One lysine stands out in the patch of surface this binder was built to cover. It carries a positive charge on a loop whose neighbours are mostly small or greasy, so a partner of opposite charge is an obvious match. The target is a hydrogenase maturation protease from Planctomycetota, and the binder is a nanobody, a single antibody domain.

Target sequence: MRSFMKQRPPKLFLGVGNVLKHDEGVGVRAAELLGALPLPSDVEVFDAGTLGIDTAGVLEDRELVVVVDALDSDAEPGAVFRLTPDQIAPMVHGGLSVHDIHFLDALDETRLLGREPSRVIIFAVQVADVSTGLGLTAPVERALDRVVTLAGRELGVPEAVLQRATTLESSWSA

Starting nanobody: QVQLQESGGGLVQAGGSLRLSCAASGNIFRYPVMGWYRQAPGKEREFVAAITINGNAEYADSVKGRFTISRDNAKNTVYLQMNSLKPEDTAVYYCASGVNPYWGQGTQVTVSS

Here is the predicted structure of the unmutated complex.
């Protein structure tokens, strides 16, 4: 089939969130871990939390978009939820995060252009600390292995590749 | 892989100003977040300020309004302008880069009354 769009990987991992607010950086951290793996050629990884990117443009014409983001609810810190955009939009009490709003707005822009991704999955991780500072709390750091594994499976990343992520995730040594 | 070189520390009178610099080298990945932590004798290292590559910045409450962080992305360099310095600001200031940050060797800032 001839496409009028530039050829890009049909599957996208998008890390969102504010790395300057501890656990709100979980999506960006997940992007770092996945992006360091030998991924299939049909998968692309973007850090939307720290880079000035055109988020709507990055989303256009994708077969699958997997997002990892922070959630602030009554759930146990480190809990992981698998959600769709329609499920996130009505989650209001306690707050929809600012990053969810920006992502949903970008997604709506693609819909207005008729270029929306075919599927969107959001893995939301319950935060413990969103105060100013760098780094994840222990419960969210522990959840990181699981959320990277879950996101990678949705993207078709081989299980053996994902197991390397969980054993080599730490980037800092004393 | 990542090397961070701080400069600009020194001795200054209370109410004075200093400007710290941190140049990052190595790693071909852009440094998406850079910042400053500090550690006073006998205390834990504490957050001071950080800035993302797209210009979003955050500050510890104790320094808001007095300190300004900025970056030059072409030079992979971050700056901390410290005004209205107080003796409580006396510490070793460490440059930080990354989400689980790498640290520089630190530069001493001493504020005398």

Residues are counted straight along each chain, not by an antibody numbering scheme. The lysine is the target's Lys21, and in the starting model the binder's Glu58 forms a salt bridge with it. The structures and binding effects described here are all computed, not measured, and may be mistaken.

Each design below changed two binder residues of the reference, the best design so far.

### Design 1: Pro32Glu + Glu58Pro

With these two replacements, the design was a far poorer predicted binder, and the reference stayed. Pro32, in the first binding loop (CDR1), had packed on the target's Thr50. Glu58, in CDR2, had packed on the target's Leu20, Lys21 and Thr132 besides pairing with Lys21. The model no longer placed the binder reliably, so no new contacts can be read. Proline has no charge to offer Lys21, which probably hurt, though the pair was tested only together.

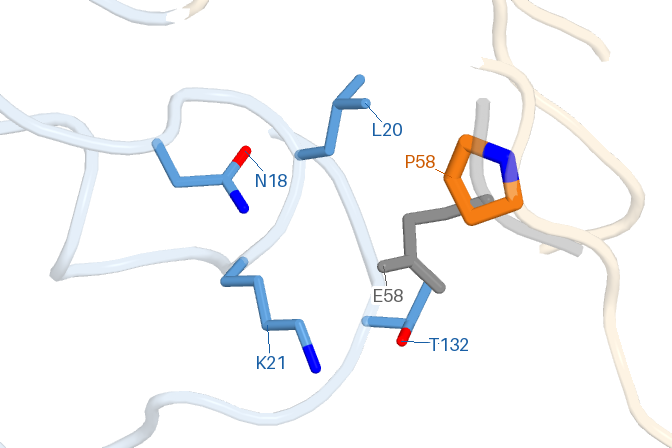
Close-up of Glu58Pro (old side chain gray, new one orange, target residues blue) near the target's Asn18, Leu20, Lys21 and Thr132. The close-ups each come from a single predicted structure, whose polar contacts are dashed; the discussion ignores those that don't recur across predictions.

### Design 2: Ile53Arg + Asn100Tyr

This pair brought a large predicted loss, and the reference was kept. In CDR2, Ile53 had packed on the target's Leu51; in CDR3, Asn100 had lightly touched the target's Arg29, Gly135 and Glu141. Again the binder had no dependable position in the model. A likely contributor is the arginine, which sets a charge where a greasy side chain had met a leucine.

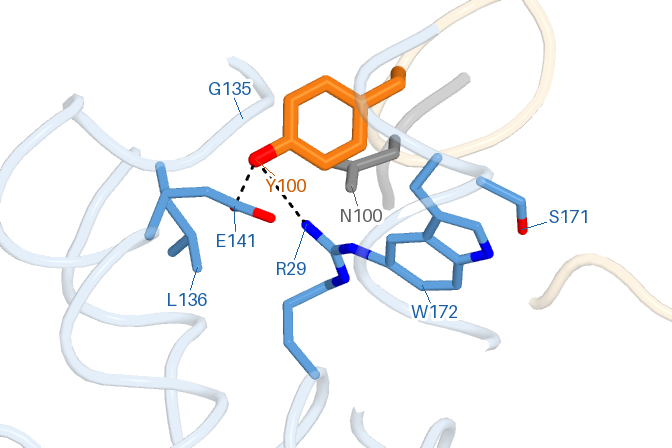
Close-up of Asn100Tyr, with the target's Arg29, Gly135, Leu136, Glu141, Ser171 and Trp172.

### Design 3: Pro32Leu + Ala50Ser

The design was predicted to bind much worse, so the reference did not change. Pro32 had packed on the target's Thr50, while Ala50, at the start of CDR2, had made slight contact with the target's Leu20 and Leu134. The new pose was too uncertain to interpret. Serine's added polarity may sit poorly beside two leucines, but the leucine at 32 could equally be to blame.

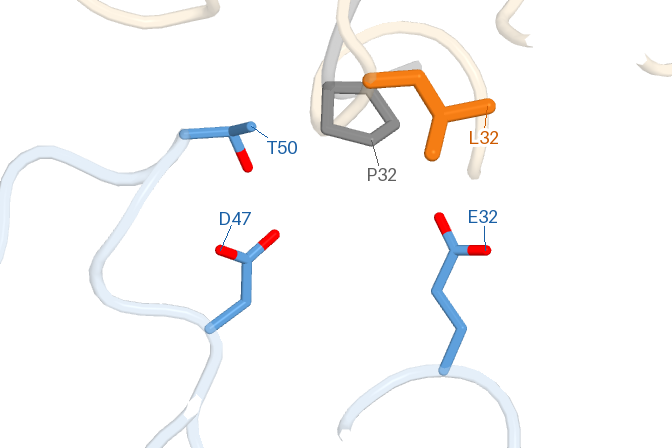
Close-up of Pro32Leu, laid onto the earlier design's pose, with the target's Glu32, Asp47 and Thr50.

### Design 4: Pro32Ala + Pro101Ala

Here too the prediction fell far behind, and the reference stood. The first proline had packed on the target's Thr50; the second, in CDR3, had only brushed the target's Leu134. Both replacements trim a side chain, yet such modest contacts do not explain so large a drop, and the model offered no trustworthy new pose.

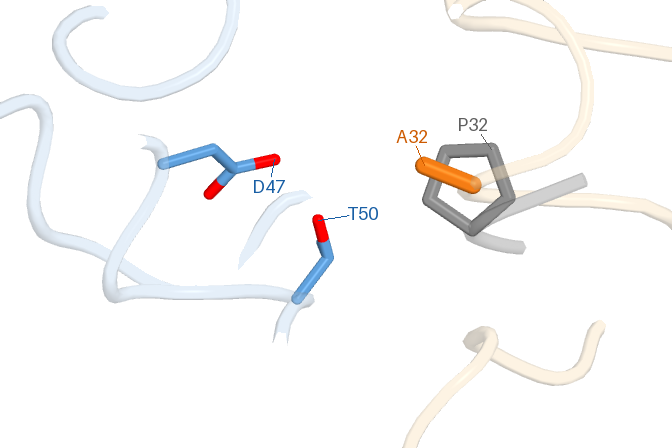
Close-up of Pro32Ala, with the target's Asp47 and Thr50.

### Design 5: Tyr59Asp + Tyr102Ile

This design came out ahead in the prediction and became the new reference. Residue 59, beside CDR2, grazed the target's Thr132 both before and after, and residue 102, in CDR3, had no steady contact in either form. The changes appeared elsewhere. The binder's Phe47 now packed on the target's Leu134, and its Asn56 hydrogen-bonded to the target's Asn18. In exchange, Tyr37 lost its side-chain hydrogen bond to the backbone of Leu134, and Val99 lost a backbone-to-backbone one with Gly135. This mixed balance does not account for the gain.

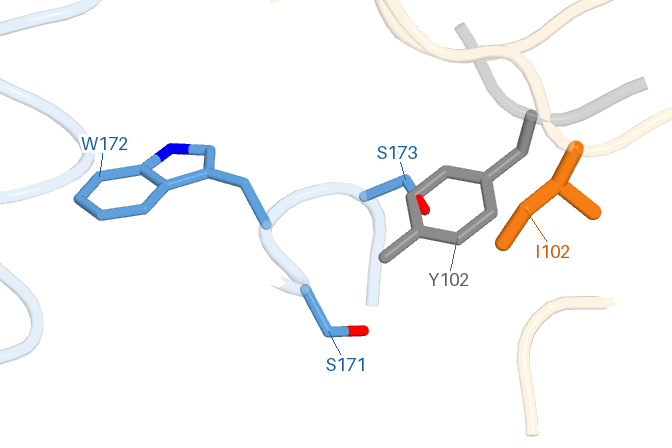
Close-up of Tyr102Ile, with the target's Ser171, Trp172 and Ser173.

### Design 6: Arg30Ser + Thr52Asn

The modelled interface deteriorated badly, and the reference was retained. Arg30, in CDR1, had no steady contact to lose. Thr52, in CDR2, had packed on the target's Leu20 and Thr50, and no reliable pose replaced that arrangement. Threonine is compact and carries both a methyl and a hydroxyl, a mix that plausibly suits one greasy and one polar neighbour; asparagine lacks the methyl.

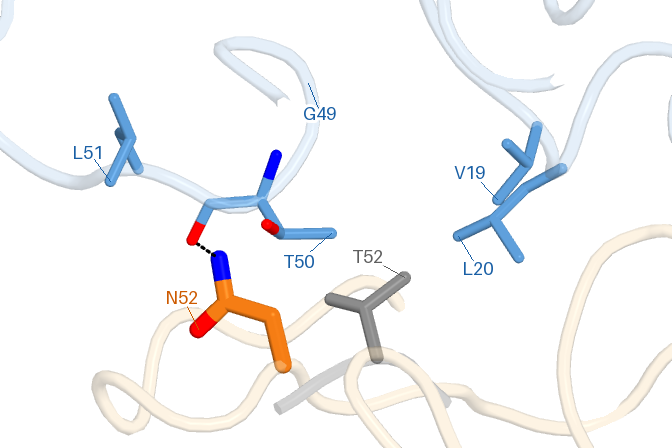
Close-up of Thr52Asn, with the target's Val19, Leu20, Gly49, Thr50 and Leu51.

### Design 7: Pro32Leu + Glu58Ile

A large predicted loss followed, leaving the reference in place. In that reference Pro32 only skimmed the target's Thr50. Glu58 packed on the target's Leu20 and Thr132, with its salt bridge to Lys21 no longer a steady feature. The binder's new position could not be trusted. Isoleucine can still be greasy toward Leu20 but gives up the negative charge near Lys21, a probable cost.

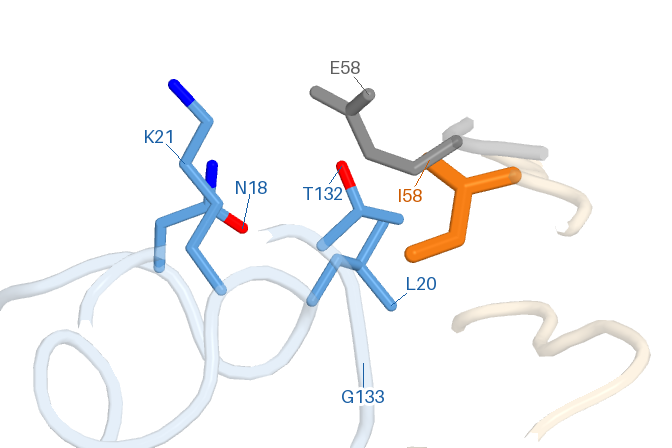
Close-up of Glu58Ile, with the target's Asn18, Leu20, Lys21, Thr132 and Gly133.

### Design 8: Arg30Tyr + Thr52Val

This was a poorer predicted binder, though not drastically so, and the reference held. Tyr30 made no steady contact, just like the arginine before it. Val52 kept the packing on the target's Leu20 and Thr50, but the hydrogen bond between the binder's Asn56 and the target's Asn18 disappeared. Valine matches threonine in size and lacks its hydroxyl, which may be what was missed.

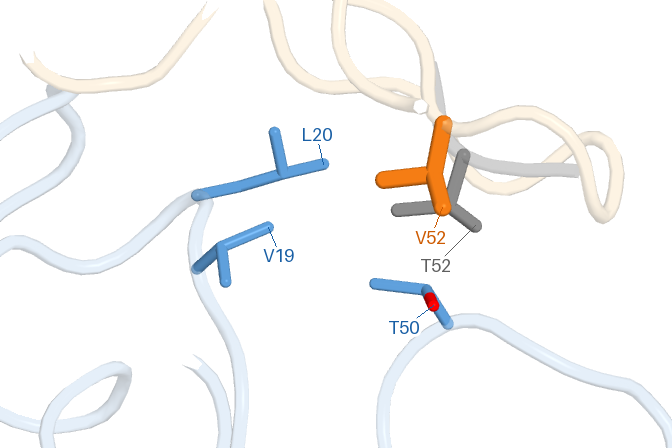
Close-up of Thr52Val, with the target's Val19, Leu20 and Thr50.

### Design 9: Arg30Glu + Asn54Ile

The prediction was worse, and the reference remained. Residue 30 again touched nothing steadily. Asn54, in CDR2, had been busy: its side chain hydrogen-bonded to the backbone of the target's Gly49, its backbone paired with that of Thr50, and it packed on Thr50 and Leu51. Ile54 packed on the target's Leu51 and Gly52 without those hydrogen bonds, and the one from Asn56 to Asn18 went too. An isoleucine side chain cannot hydrogen-bond, which probably counted against it.

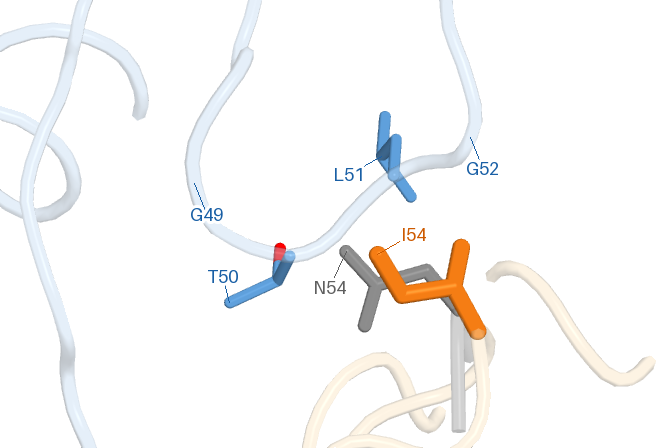
Close-up of Asn54Ile, with the target's Gly49, Thr50, Leu51 and Gly52.

### Design 10: Asn54Leu + Glu58Trp

This pair was predicted to bind far worse, so the reference was unchanged. It altered two well-connected CDR2 positions at once: Asn54, with its hydrogen bonds to the target's Gly49 and Thr50, and Glu58, packed on the target's Leu20 and Thr132. No credible pose emerged. Leucine cannot replace the asparagine side chain's hydrogen bond, and tryptophan is bulky and uncharged; either could be responsible.

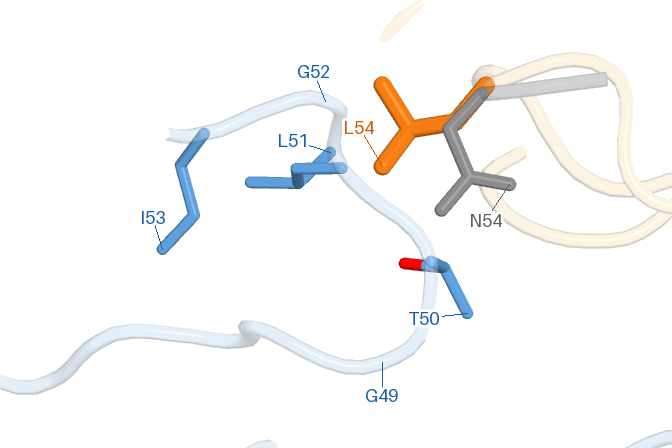
Close-up of Asn54Leu, laid onto the earlier design's pose, with the target's Gly49, Thr50, Leu51, Gly52 and Ile53.

### Design 11: Thr52Leu + Ile102Tyr

The design came out behind in the prediction, and the reference stayed. Leu52 still packed on the target's Leu20 and Thr50, and Tyr102 found no steady partner. Lost were the binder's Phe47 packing on the target's Leu134 and the Asn56 hydrogen bond to Asn18. As with valine, leucine lacks threonine's hydroxyl, a possible reason that this pair cannot prove.

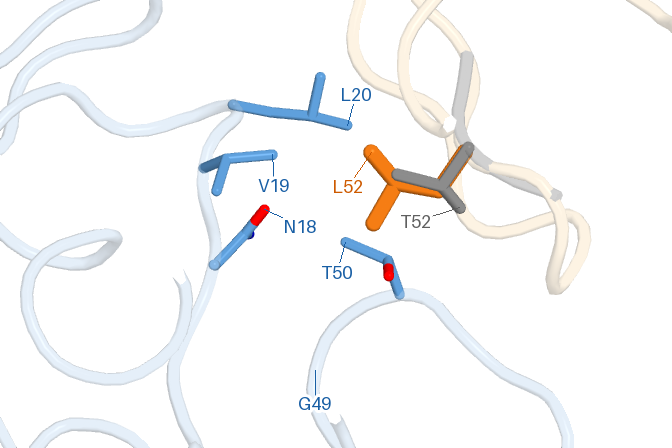
Close-up of Thr52Leu, with the target's Asn18, Val19, Leu20, Gly49 and Thr50.

### Design 12: Asn56Glu + Asn100Met

A severe predicted loss resulted, and the reference was kept. Asn56, in CDR2, had hydrogen-bonded to the target's Asn18, while Asn100 had lightly touched the target's Arg29. With no dependable pose, the contacts cannot say whether the added negative charge at 56 or the lost polar amide at 100 mattered more.

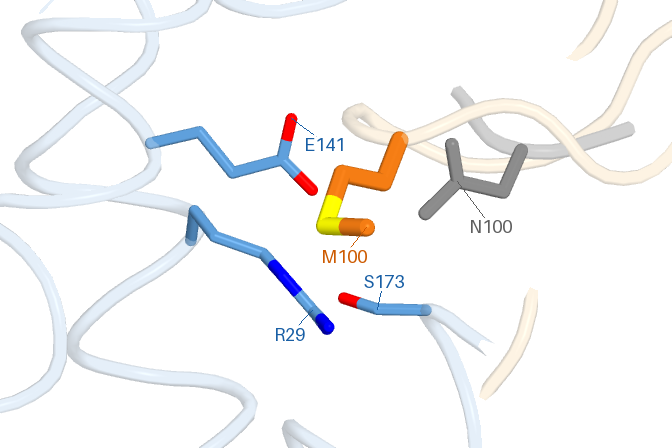
Close-up of Asn100Met, with the target's Arg29, Glu141 and Ser173.

### Design 13: Pro32Thr + Thr52Arg

The modelled interface collapsed, and the reference stood. Pro32 had grazed the target's Thr50, and Thr52 had packed on Thr50 and Leu20. Arginine is much longer than threonine and charged, so it probably fits poorly beside Leu20, but the effect of the change at 32 is not separable.

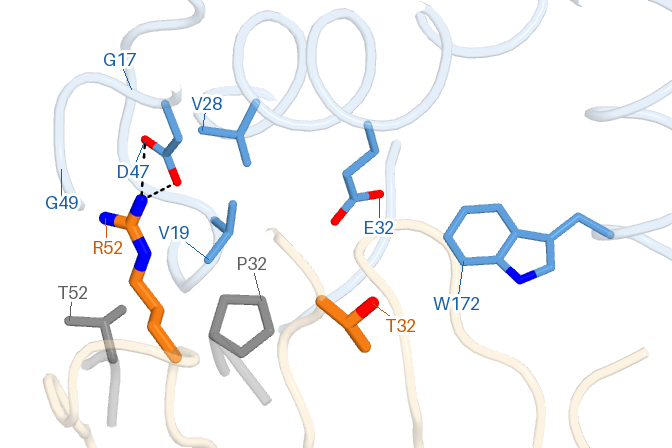
Close-up of Pro32Thr and Thr52Arg, with the target's Gly17, Val19, Val28, Glu32, Asp47, Gly49 and Trp172.

### Design 14: Ile53Arg + Ile102Tyr

This design was predicted to bind far worse, and the reference was not replaced. Unusually for so large a loss, the contacts remained readable. Arg53 still packed on the target's Leu51, and Tyr102 gained packing on the target's Trp172, while the Asn56 hydrogen bond to Asn18 vanished. New contact did not mean better predicted binding. A charge beside greasy Leu51 is again a plausible cost.

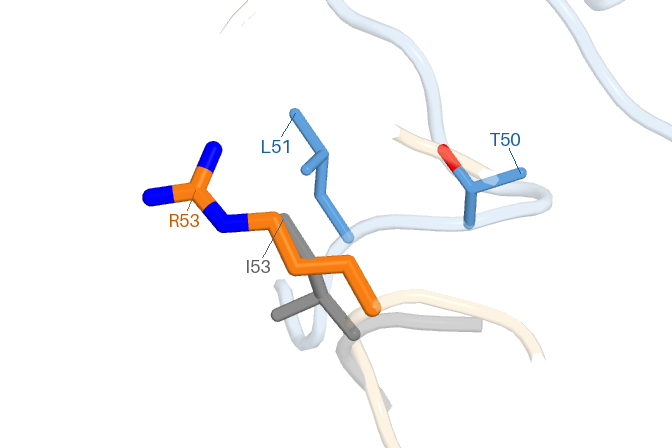
Close-up of Ile53Arg, with the target's Thr50 and Leu51.

### Design 15: Arg30Tyr + Ile51Arg

This was a better predicted binder and became the new reference. Neither new side chain explains it directly: Tyr30 had no steady contact, and Arg51, in CDR2, brushed the target's Leu20 just as isoleucine had. Elsewhere, Tyr37 regained its side-chain hydrogen bond to the backbone of the target's Leu134, Val99 regained its backbone pairing with Gly135, and Asn56 packed on Leu20. Phe47 and Ala50 lost their packing on Leu134. The recovered hydrogen bonds may have outweighed that loss.

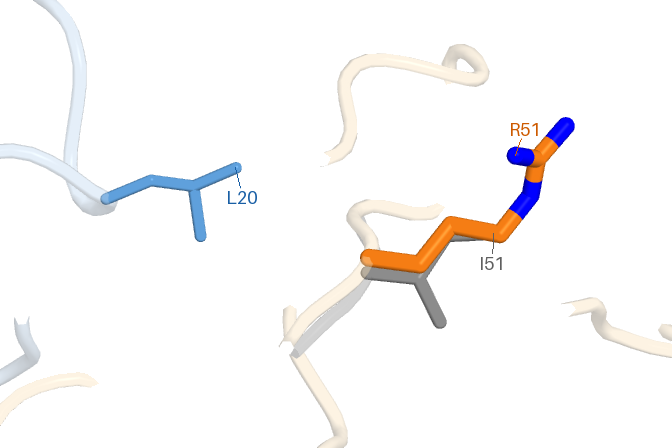
Close-up of Ile51Arg, with the target's Leu20.

### Design 16: Phe29Gly + Asn56Lys

The result was a predicted gain, and this design took over as the reference. Phe29, in CDR1, had packed on the target's Leu51; Gly29 touched nothing steadily. Asn56 gave up its hydrogen bond to Asn18 and packing on Leu20, and Lys56 only skimmed the target's Gly17, Leu20 and Gly49. Asn54 also lost its side-chain hydrogen bond to Gly49's backbone. Meanwhile Tyr30 formed a hydrogen bond with the target's Asp47, Ala50 packed on Leu134, and Ile53 packed on Thr50. Tyr30's new polar partner may be part of the gain.

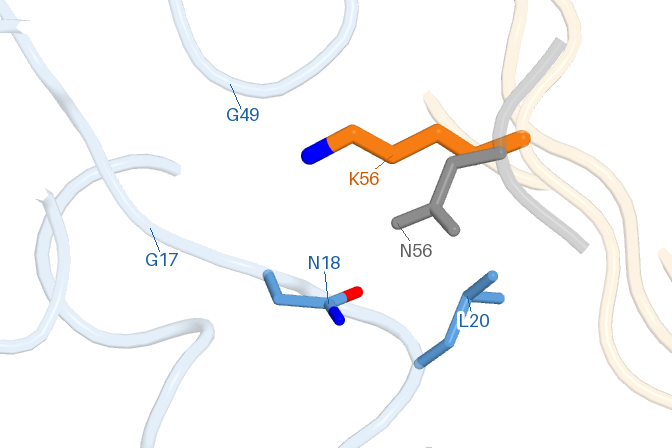
Close-up of Asn56Lys, with the target's Gly17, Asn18, Leu20 and Gly49.

### The best design and what the target wants

Design 16 was the overall best, and its predicted advantage over the starting nanobody was large.

Final nanobody: QVQLQESGGGLVQAGGSLRLSCAASGNIGYYPVMGWYRQAPGKEREFVAARTINGKAEDADSVKGRFTISRDNAKNTVYLQMNSLKPEDTAVYYCASGVNPIWGQGTQVTVSS

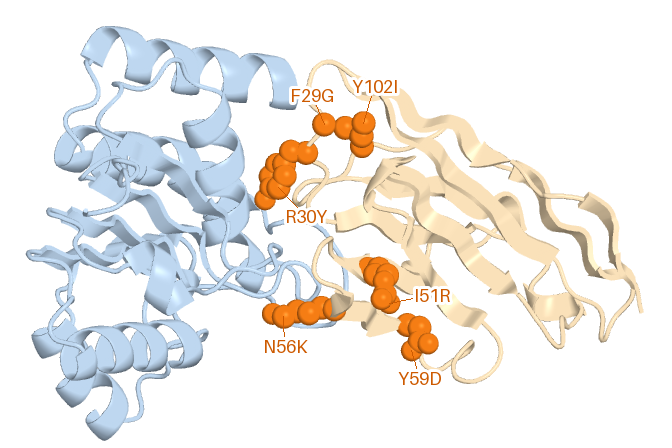
The whole final complex, with the target pale blue, the binder pale orange and the side chains that differ from the start shown as orange spheres.

The predictions favor keeping a negative charge at binder position 58, where Glu58 again pairs with the target's Lys21 in the final model. Proline, isoleucine and tryptophan there all accompanied large losses. Position 52 favors compact threonine against Leu20 and Thr50; valine and leucine came with smaller losses than asparagine and arginine. Position 54 favors asparagine, which can hydrogen-bond to the target's loop backbone, over greasy replacements. Position 53 favors a greasy side chain on Leu51, and arginine is best avoided.

Pro32 is best left alone: glutamate, leucine, alanine and threonine all came with large losses, for reasons the contacts do not settle. In CDR3, Val99 packs among the target's Val19, Val28 and Leu136 and pairs with Gly135's backbone, while Asn100 hydrogen-bonds to Glu141 and to Leu136's backbone. Tyrosine and methionine at 100 both accompanied large losses. Tyr30 now reaches Asp47 and Thr50, though tyrosine there also appeared in a losing pair.

Every design changed two residues, so each of these lessons is a lean, not a proof. The gains themselves came from pairs that often altered contacts away from the replaced residues, so counting on a new side chain to make its own contact would be a poor guide here.